# Fitting an antibody to a ferredoxin's loops

A tyrosine sits in a loop of this Actinomycetes ferredoxin, its large ring flanked by a small alanine and glycine. That loop and its surroundings are the target for an antibody Fv. None of these binders has been made or assayed: structures and outcomes alike are computed.

Target sequence: MTSVTVDPGRCTAYGICVGIHPDVFSIPAGSPVAVVTRDVLTDDDLEDVQEAIRACPAQALTLVED

Starting design: VH: EVQLVQSGAEVKKPGESLKISCKGSGYTYKYLLIGWVRQMPGKGLEWMGIILLMSGYARYSPSFQGQVTISADKSITTAYLQWSSLKASDTAMYYCARPEYEGRRIVPGLWGQGTLVTVSS VL: DIVMTQTPLSSPVTLGQPASISCRSSQSIVNGNGDNMLSWLQQRPGQPPRLLIYEASNRFSGVPDRFSGSGAGTDFTLKISRVEAEDVGVYYCMQDRYGPATFGGGTKVEIK

Co-folded model of the target and the binder:
């Protein structure tokens, strides 16, 4: 199963990932970083999540497959 | 040539609404961010917030959350800063800035010319 | 919010002499890649801000080599090796490691 993680040491919370896939990523009030809100990615999620990974200027996003 | 062109100076009374604009030209990058910066008379610079034009997703600095609305029209590459009810303390110069792409770095390398907003009775 | 403290507030300089501006952050602004997320901006009188230095020490495109940046972690310095008349203005440091991005209070450089 595929998921995505945010590296809190790299993320600067620009919000590009939230803009691309708001169902997977969010930036809660008071959070210095983006967080992942969907535990397991669907096939429909993968294209936009991979786009968010490519677009992240801090390179803070990683796909994880189990 | 990439430019940010802001709308003209505004003179308003307290309680009036206002929407100022920042139009980009020469852009080819899909994930364009535009930020807004306030400079009160004789004071320094303050980030107000940023917006991702393609989605309209905006983030605000805490002191500006709920005080202004940042929005976008991606079809004309334009960001907006809007007040529903101006206060005299909103008198300031407002700049838009966008990240410049230097390799994989986002830096505030492009600035609009500024929009002076004056709020007085 | 990360506080950025600049010194001095004002730096009167004889034309052709060096100037040095300090910026201190309230906590480290290094990201997970090891980059110092510190920029220096110039605002000439009546003009918008202009980026000079990014990532503490990299000159932005079109910036003369008399401008240099140094420092790491929490302590950063902008130097102008020989001040010219067009260098008059206010200089700001800025961090964008932690949201919201924050500016220093500014340092005015003027010719005496």
């Amino acid at each position: 199963m595929t998921s995505v993680t945010v590296d809190p040491g790299r993320c600067t919370a620009y919000g590009i990932c939230v803009g691309i896939h708001p169902d997977v990523f969010s930036i809660p009030a008071g959070s210095p970083v983006a967080v992942v809100t969907r535990d397991v990615l669907t096939d429909d999620d993968l294209e936009d999540v991979q786009e968010a990974i490519r677009a992240c200027p801090a390179q803070a996003l990683t796909l994880v497959e189990d | 040539e990439v430019q940010l062109v802001q709308s003209g100076a505004e003179v308003k009374k307290p309680g009036e609404s206002l929407k100022i604009s920042c139009k980009g030209s020469g852009y080819t990058y899909k994930y364009l961010l535009i930020g807004w910066v306030r400079q009160m008379p004789g004071k320094g610079l303050e980030w107000m917030g940023i917006i991702l034009l393609m989605s309209g997703y905006a983030r605000y600095s805490p002191s500006f959350q709920g005080q202004v609305t940042i929005s976008a029209d991606k079809s004309i590459t334009t960001a907006y800063l809007q007040w529903s009810s101006l206060k005299a303390s909103d008198t300031a110069m407002y700049y838009c800035a966008r990240p410049e792409y230097e390799g994989r770095r986002i830096v505030p390398g492009l600035w609009g010319q500024g929009t002076l907003v004056t709020v007085s009775s | 919010d990360i506080v950025m403290t600049q010194t001095p507030l004002s730096s009167p300089v004889t034309l052709g002499q060096p100037a040095s501006i300090s910026c201190r952050s309230s906590q480290s602004i290094v990201n997970g890649n090891g980059d110092n997320m510190l920029s220096w901006l110039q605002q000439r009188p009546g003009q918008p801000p202009r980026l000079l230095i990014y990532e503490a020490s990299n000159r932005f495109s079109g910036v003369p080599d008399r401008f240099s940046g140094s420092g790491a972690g929490t302590d950063f310095t902008l130097k102008i090796s020989r001040v010219e008349a067009e260098d008059v203005g206010v200089y700001y440091c800025m961090q964008d490691r932690y949201g919201p991005a924050t500016f220093g209070g500014g340092t005015k450089v003027e010719i005496k």

H: and L: mark the antibody's heavy and light chains, each numbered sequentially, and unprefixed residues belong to the target. The tyrosine is Y14. Each round makes substitutions in the incumbent, the best design so far, and is judged against it.

## 1. What does H:Y31W + L:M37Y do?

Prediction: The effect is about neutral, so the starting design stays.

In CDR-H1, tryptophan does what tyrosine did, lying against I16, I20, E51 and A55 and hydrogen-bonding to E51. L:Y37 meets T12 more fully than methionine, and L:Y98 reaches P32, with no net benefit.

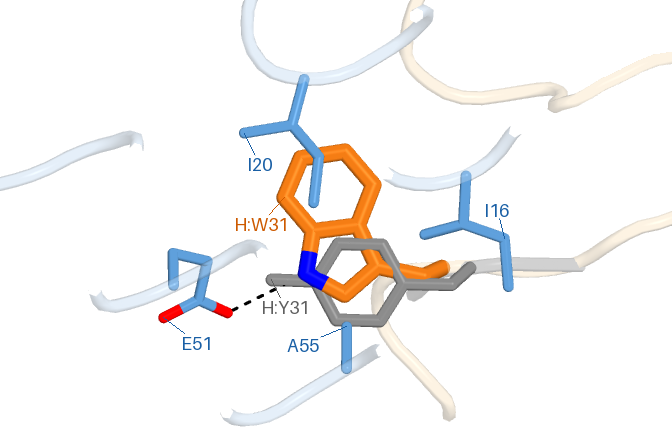
H:Y31W beside I16, I20, E51 and A55, with the old side chain gray, the new one orange and target residues blue. Here and below, any dashes link polar atoms that lie close in one sampled model; a bond that most other predictions lack is treated as absent in the text.

## 2. How does H:Y31K + H:R104L + L:N33Y + L:M37H fare?

Prediction: The effect is negative, and the incumbent holds.

The variant cannot be placed reliably on the target. Losing the H:Y31 ring from a largely nonpolar patch is a plausible cause, but any of the four substitutions could contribute.

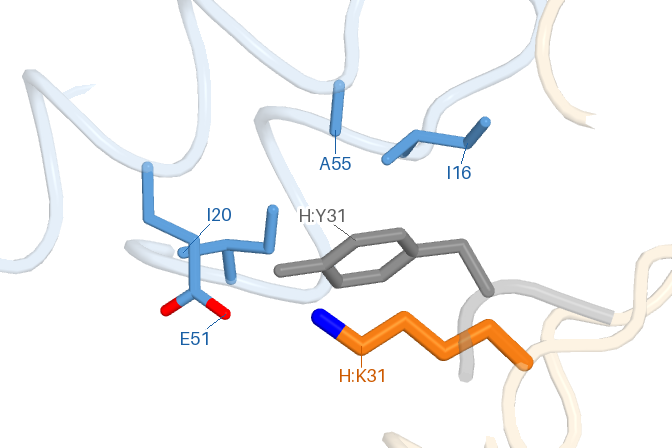
H:Y31K, overlaid on the incumbent's pose, near I16, I20, E51 and A55.

## 3. What about H:P99F?

Prediction: This substitution has a positive effect and is carried forward.

The CDR-H3 proline makes no lasting target contact, whereas phenylalanine reaches Y14. Nearby, H:I106 also meets Y14, H:Y101 settles against P57, and H:R104 gains a backbone hydrogen bond with Q59. Covering the target's ring with nonpolar side chains probably helps.

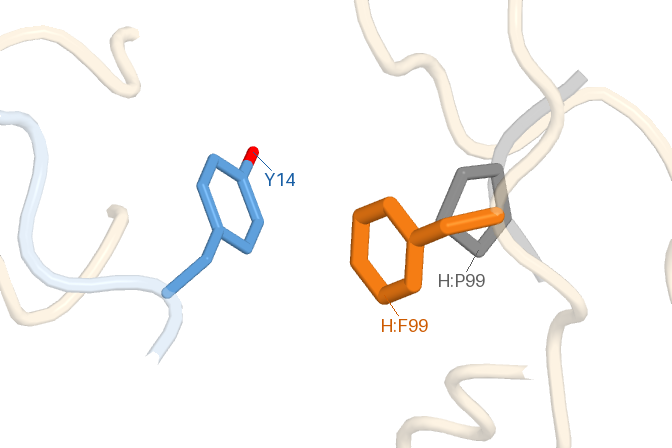
H:P99F next to Y14.

## 4. What follows from H:L52N?

Prediction: The effect is negative, so leucine stays.

In CDR-H2, leucine rests on I16 and G19, while asparagine only grazes G19. A polar amide seems a poor match for this greasy spot. H:K30 gains a salt bridge to D48, but H:R104 loses its bond with Q59.

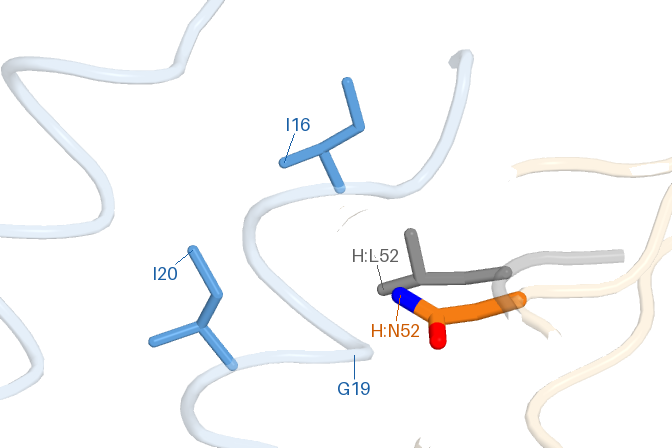
H:L52N beside I16, G19 and I20.

## 5. How does H:Y31R + H:Y57A + L:N33F + L:G99R compare?

Prediction: A strongly negative effect rules it out.

No dependable pose emerges. The substitutions remove two rings, one over I16 and I20 and one over G15, V18 and G19, plus the amide bonded to R10. Their separate costs are unknown.

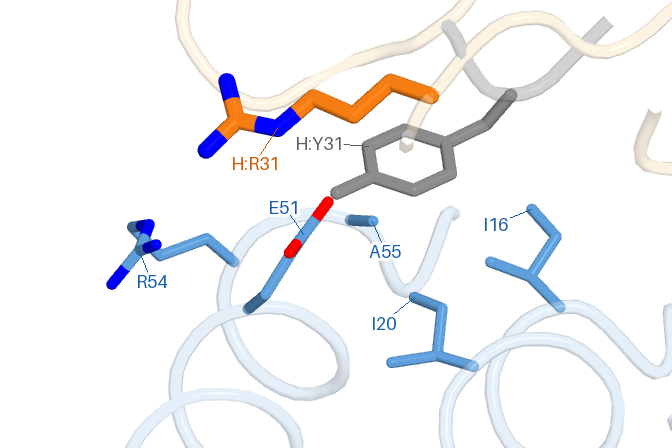
H:Y31R among I16, I20, E51, R54 and A55.

## 6. What happens with H:L33W + H:S55D + H:I106L + L:G32N?

Prediction: The effect is strongly negative, and nothing is kept.

Only the old contacts offer clues, since the new pose is uncertain. H:L33 and H:I106 border Y14, H:S55 lies against G19, and L:G32 bonds backbone to backbone with G9. Larger or differently shaped residues may crowd these spots.

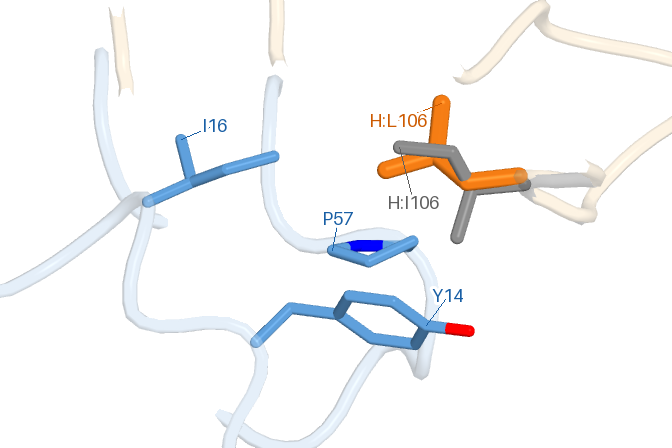
H:I106L, overlaid on the incumbent's pose, near Y14, I16 and P57.

## 7. Where does H:R105T + H:I106V + L:N33Y + L:A101Y lead?

Prediction: The effect is positive, and all four enter the incumbent.

Where alanine had no stable contact, L:Y101 lies against Y14 and hydrogen-bonds to the backbone of T12, A13 and Y14. L:Y33 trades asparagine's bond to R10 for packing against R10 and A58 and a bond to the A58 backbone.

H:V106 keeps Y14 and P57 covered, H:T105 remains peripheral, and H:R104 lets go of Q59. The tyrosines look like the main contributors, though this round isolates neither.

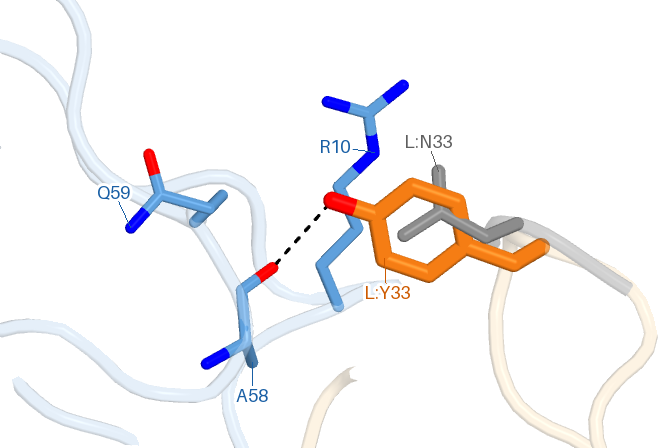
L:N33Y beside R10, A58 and Q59.

## 8. What does H:F99L + L:N31T do?

Prediction: The pair has a positive effect, giving a new incumbent.

Leucine lies against Y14 as phenylalanine did, so that contact needs no aromatic ring. L:T31 brushes G9, R10 and T12, where asparagine brushed only G9. Nearby, L:Y33 exchanges its A58 backbone bond for bonds to R10 and Q59, so the benefit may be partly indirect.

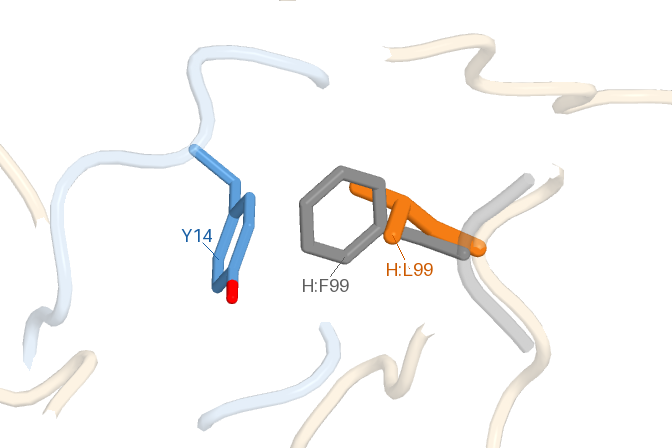
H:F99L next to Y14.

## 9. How does H:Y101S + H:T105V fare?

Prediction: The effect is negative, and neither is adopted.

H:Y101 covers A55 and P57 and bonds to the A55 backbone, while the much shorter serine merely skims P57. H:V105 loses threonine's faint contacts with Y14 and P57. The missing tyrosine is probably the greater cost.

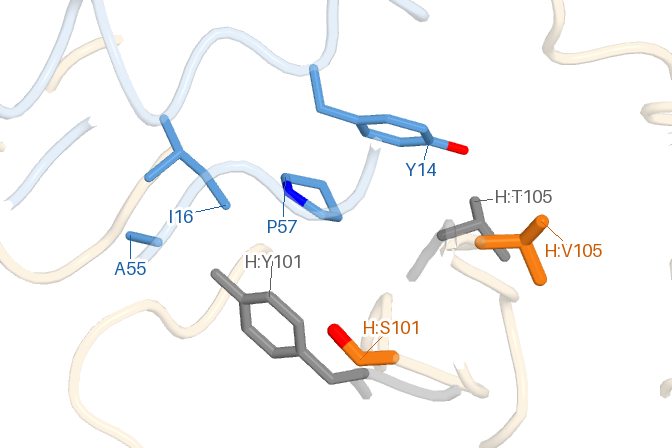
H:Y101S + H:T105V near Y14, I16, A55 and P57.

## 10. What about H:A58S + L:T31N?

Prediction: With a negative effect, this pair is set aside.

Neither H:A58 nor its replacement holds a target contact. Restoring L:N31 leaves just a light touch on G9, and L:Y33 returns to the A58 backbone, giving up bonds to R10 and Q59. This mirrors round 8, suggesting that L:T31 helps position the tyrosine. H:Y31 also loses I16.

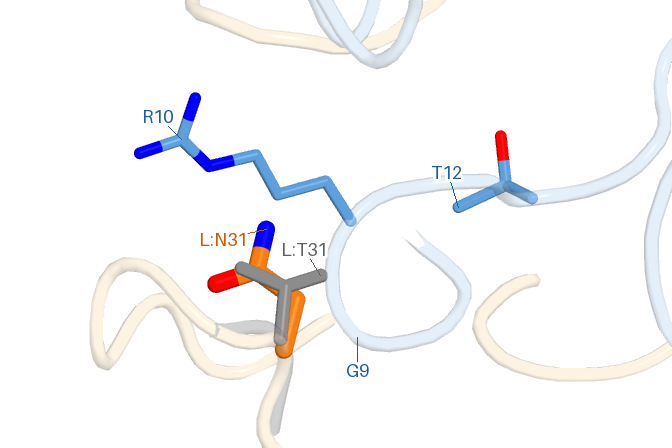
L:T31N beside G9, R10 and T12.

## 11. What follows from L:Y101T?

Prediction: The effect is strongly negative, so tyrosine stays.

Threonine loses the packing against Y14 and the backbone bonds from T12 to Y14. It has a hydroxyl too, but apparently lacks the reach. L:Y33, L:D96 and L:R97 also shed contacts, and a new bond from H:T105 to Y14 does not compensate.

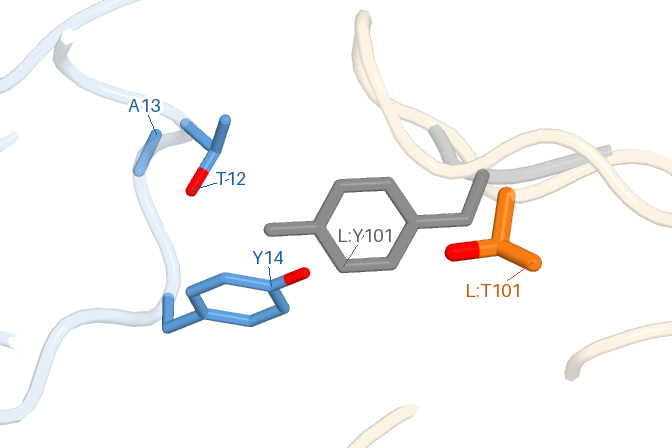
L:Y101T beside T12, A13 and Y14.

## 12. How does L:T31H + L:Y101A compare?

Prediction: The combined effect is negative, leaving the incumbent in place.

Alanine forfeits the tyrosine's hold on the Y14 loop. Histidine engages R10 more closely than threonine, lying against it and bonding to its backbone. That may soften the loss relative to round 11, but the replacement for L:Y101 differs too.

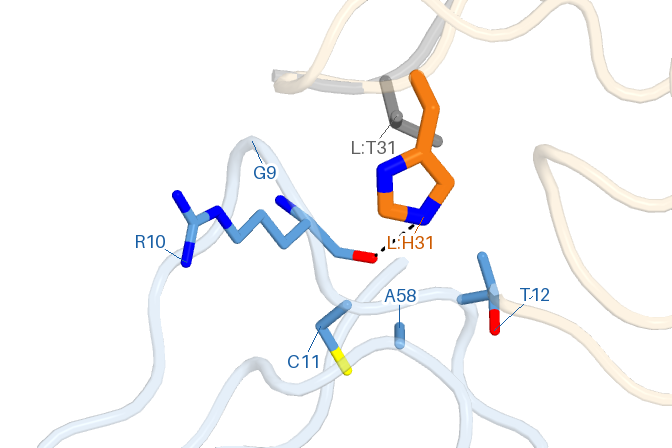
L:T31H among G9, R10, C11, T12 and A58.

## 13. What does L:T31I do?

Prediction: Its effect is negative, and threonine remains.

Isoleucine grazes the same residues as threonine, plus A58, but has no hydroxyl. L:Y33 loses packing and a hydrogen bond with Q59, while H:R104 comes close to the similarly charged R10. The cost seems to arise through these other residues.

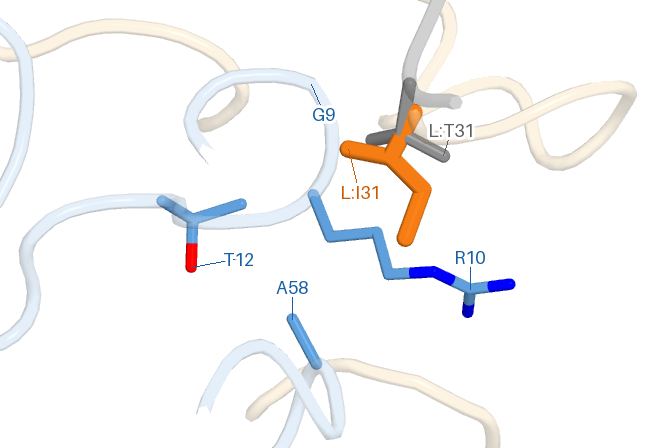
L:T31I near G9, R10, T12 and A58.

## 14. What happens with H:Y31P + H:R59L + H:T105L + L:D96I?

Prediction: A large negative effect leaves the incumbent unchanged.

There is no trustworthy pose. Nonpolar residues replace side chains that hydrogen-bond to the target: H:Y31 to E51, H:R59 to the A13 backbone and L:D96 to Y14. Stripping these bonds together could explain the drop.

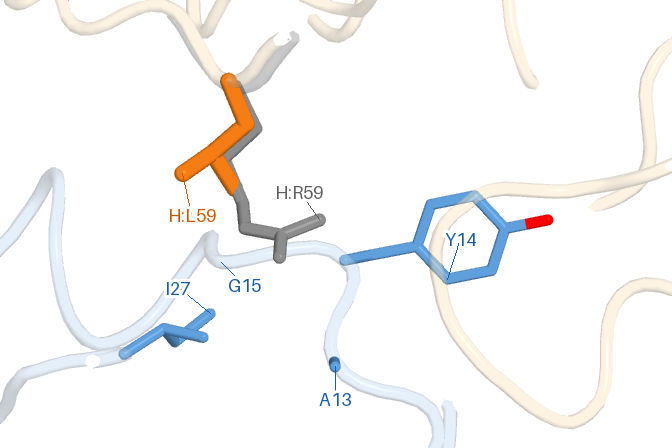
H:R59L, overlaid on the incumbent's pose, near A13, Y14, G15 and I27.

## 15. Where does H:Y31F + H:I50W + H:L99A + L:Y101N lead?

Prediction: The effect is strongly negative, and all four are dropped.

H:F31 preserves the packing but lacks the hydroxyl that bonds to E51. H:W50 still meets Y14, whereas H:A99 loses it and L:N101 scarcely reaches it. H:Y101 also leaves A55. Given round 11, losing L:Y101 is probably a substantial part of the cost.

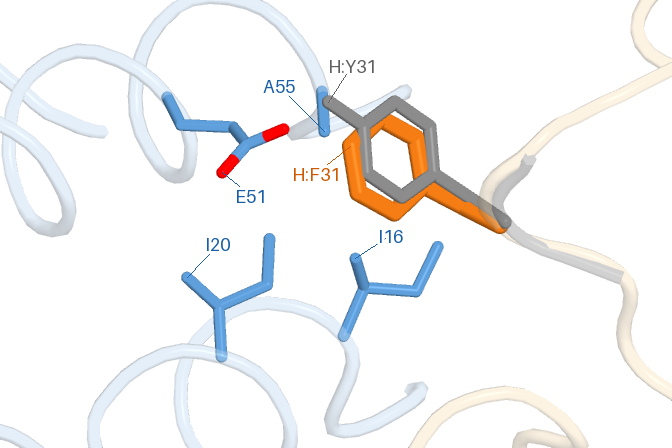
H:Y31F beside I16, I20, E51 and A55.

## 16. How does H:Y57Q + L:Y33E + L:D96W + L:R97S fare?

Prediction: The incumbent stands, as the effect is sharply negative.

Glutamate might in principle pair with R10, but no reliable pose supports that. The set removes two packing tyrosines, the aspartate bonded to Y14, and the arginine bonded to the backbone of P8, G9 and C11.

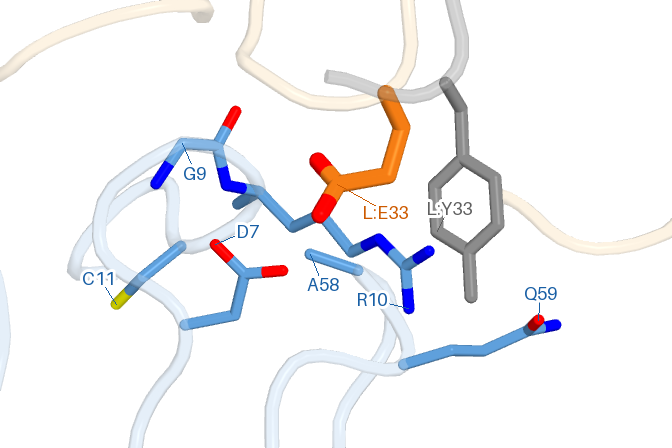
L:Y33E, overlaid on the incumbent's pose, near D7, G9, R10, C11, A58 and Q59.

## 17. What about H:L33P + H:Y101V + H:V106I + L:M37K?

Prediction: The effect is strongly negative, and none is retained.

The variant's placement is unresolved. Proline may distort the backbone where H:L33 meets Y14 and I16, and valine cannot reproduce the H:Y101 hydroxyl. H:I106 is a less likely culprit, since earlier incumbents carry it.

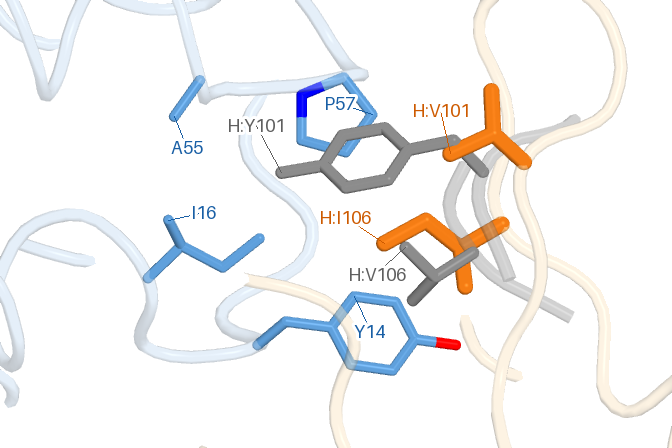
H:V106I + H:Y101V near Y14, I16, A55 and P57.

## What this target wants

The best design overall comes from round 8 and carries H:P99L + H:R105T + H:I106V + L:N31T + L:N33Y + L:A101Y. Its predicted effect relative to the start is strongly positive, and its interface is modelled with confidence.

Final design: VH: EVQLVQSGAEVKKPGESLKISCKGSGYTYKYLLIGWVRQMPGKGLEWMGIILLMSGYARYSPSFQGQVTISADKSITTAYLQWSSLKASDTAMYYCARLEYEGRTVVPGLWGQGTLVTVSS VL: DIVMTQTPLSSPVTLGQPASISCRSSQSIVTGYGDNMLSWLQQRPGQPPRLLIYEASNRFSGVPDRFSGSGAGTDFTLKISRVEAEDVGVYYCMQDRYGPYTFGGGTKVEIK

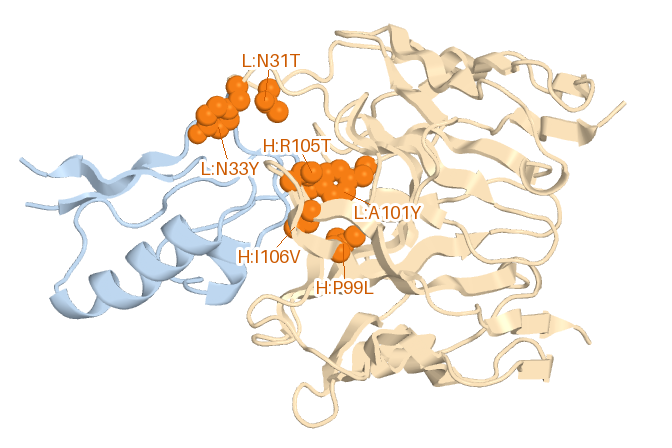
The final complex, with the target pale blue, the binder pale orange and side chains that differ from the start as orange spheres.

The predictions favor surrounding Y14. Nonpolar side chains at H:L33, H:I50, H:L99 and H:V106 lie against it, and L:D96 supplies a hydrogen bond. The clearest preference is for L:Y101, which reaches both Y14 and the loop's backbone.

The helical patch appears to suit hydrophobic packing with well-placed polar groups. H:Y31 covers I16, I20 and A55 while bonding to E51, contacts that tryptophan can also make, and H:K30 pairs with the E51 charge. H:L52 and H:Y57 cover the surface around G19, and H:Y101 spans A55 and P57.

Near R10, the models favor L:Y33 with a small, polar threonine at L:T31, while L:G32 and L:R97 hold the target's backbone.

The predictions argue against shortening L:Y101, putting asparagine at H:L52 or putting isoleucine at L:T31. They also disfavor removing several interface rings or hydrogen-bonding side chains at once, although those combined substitutions leave each position's share uncertain.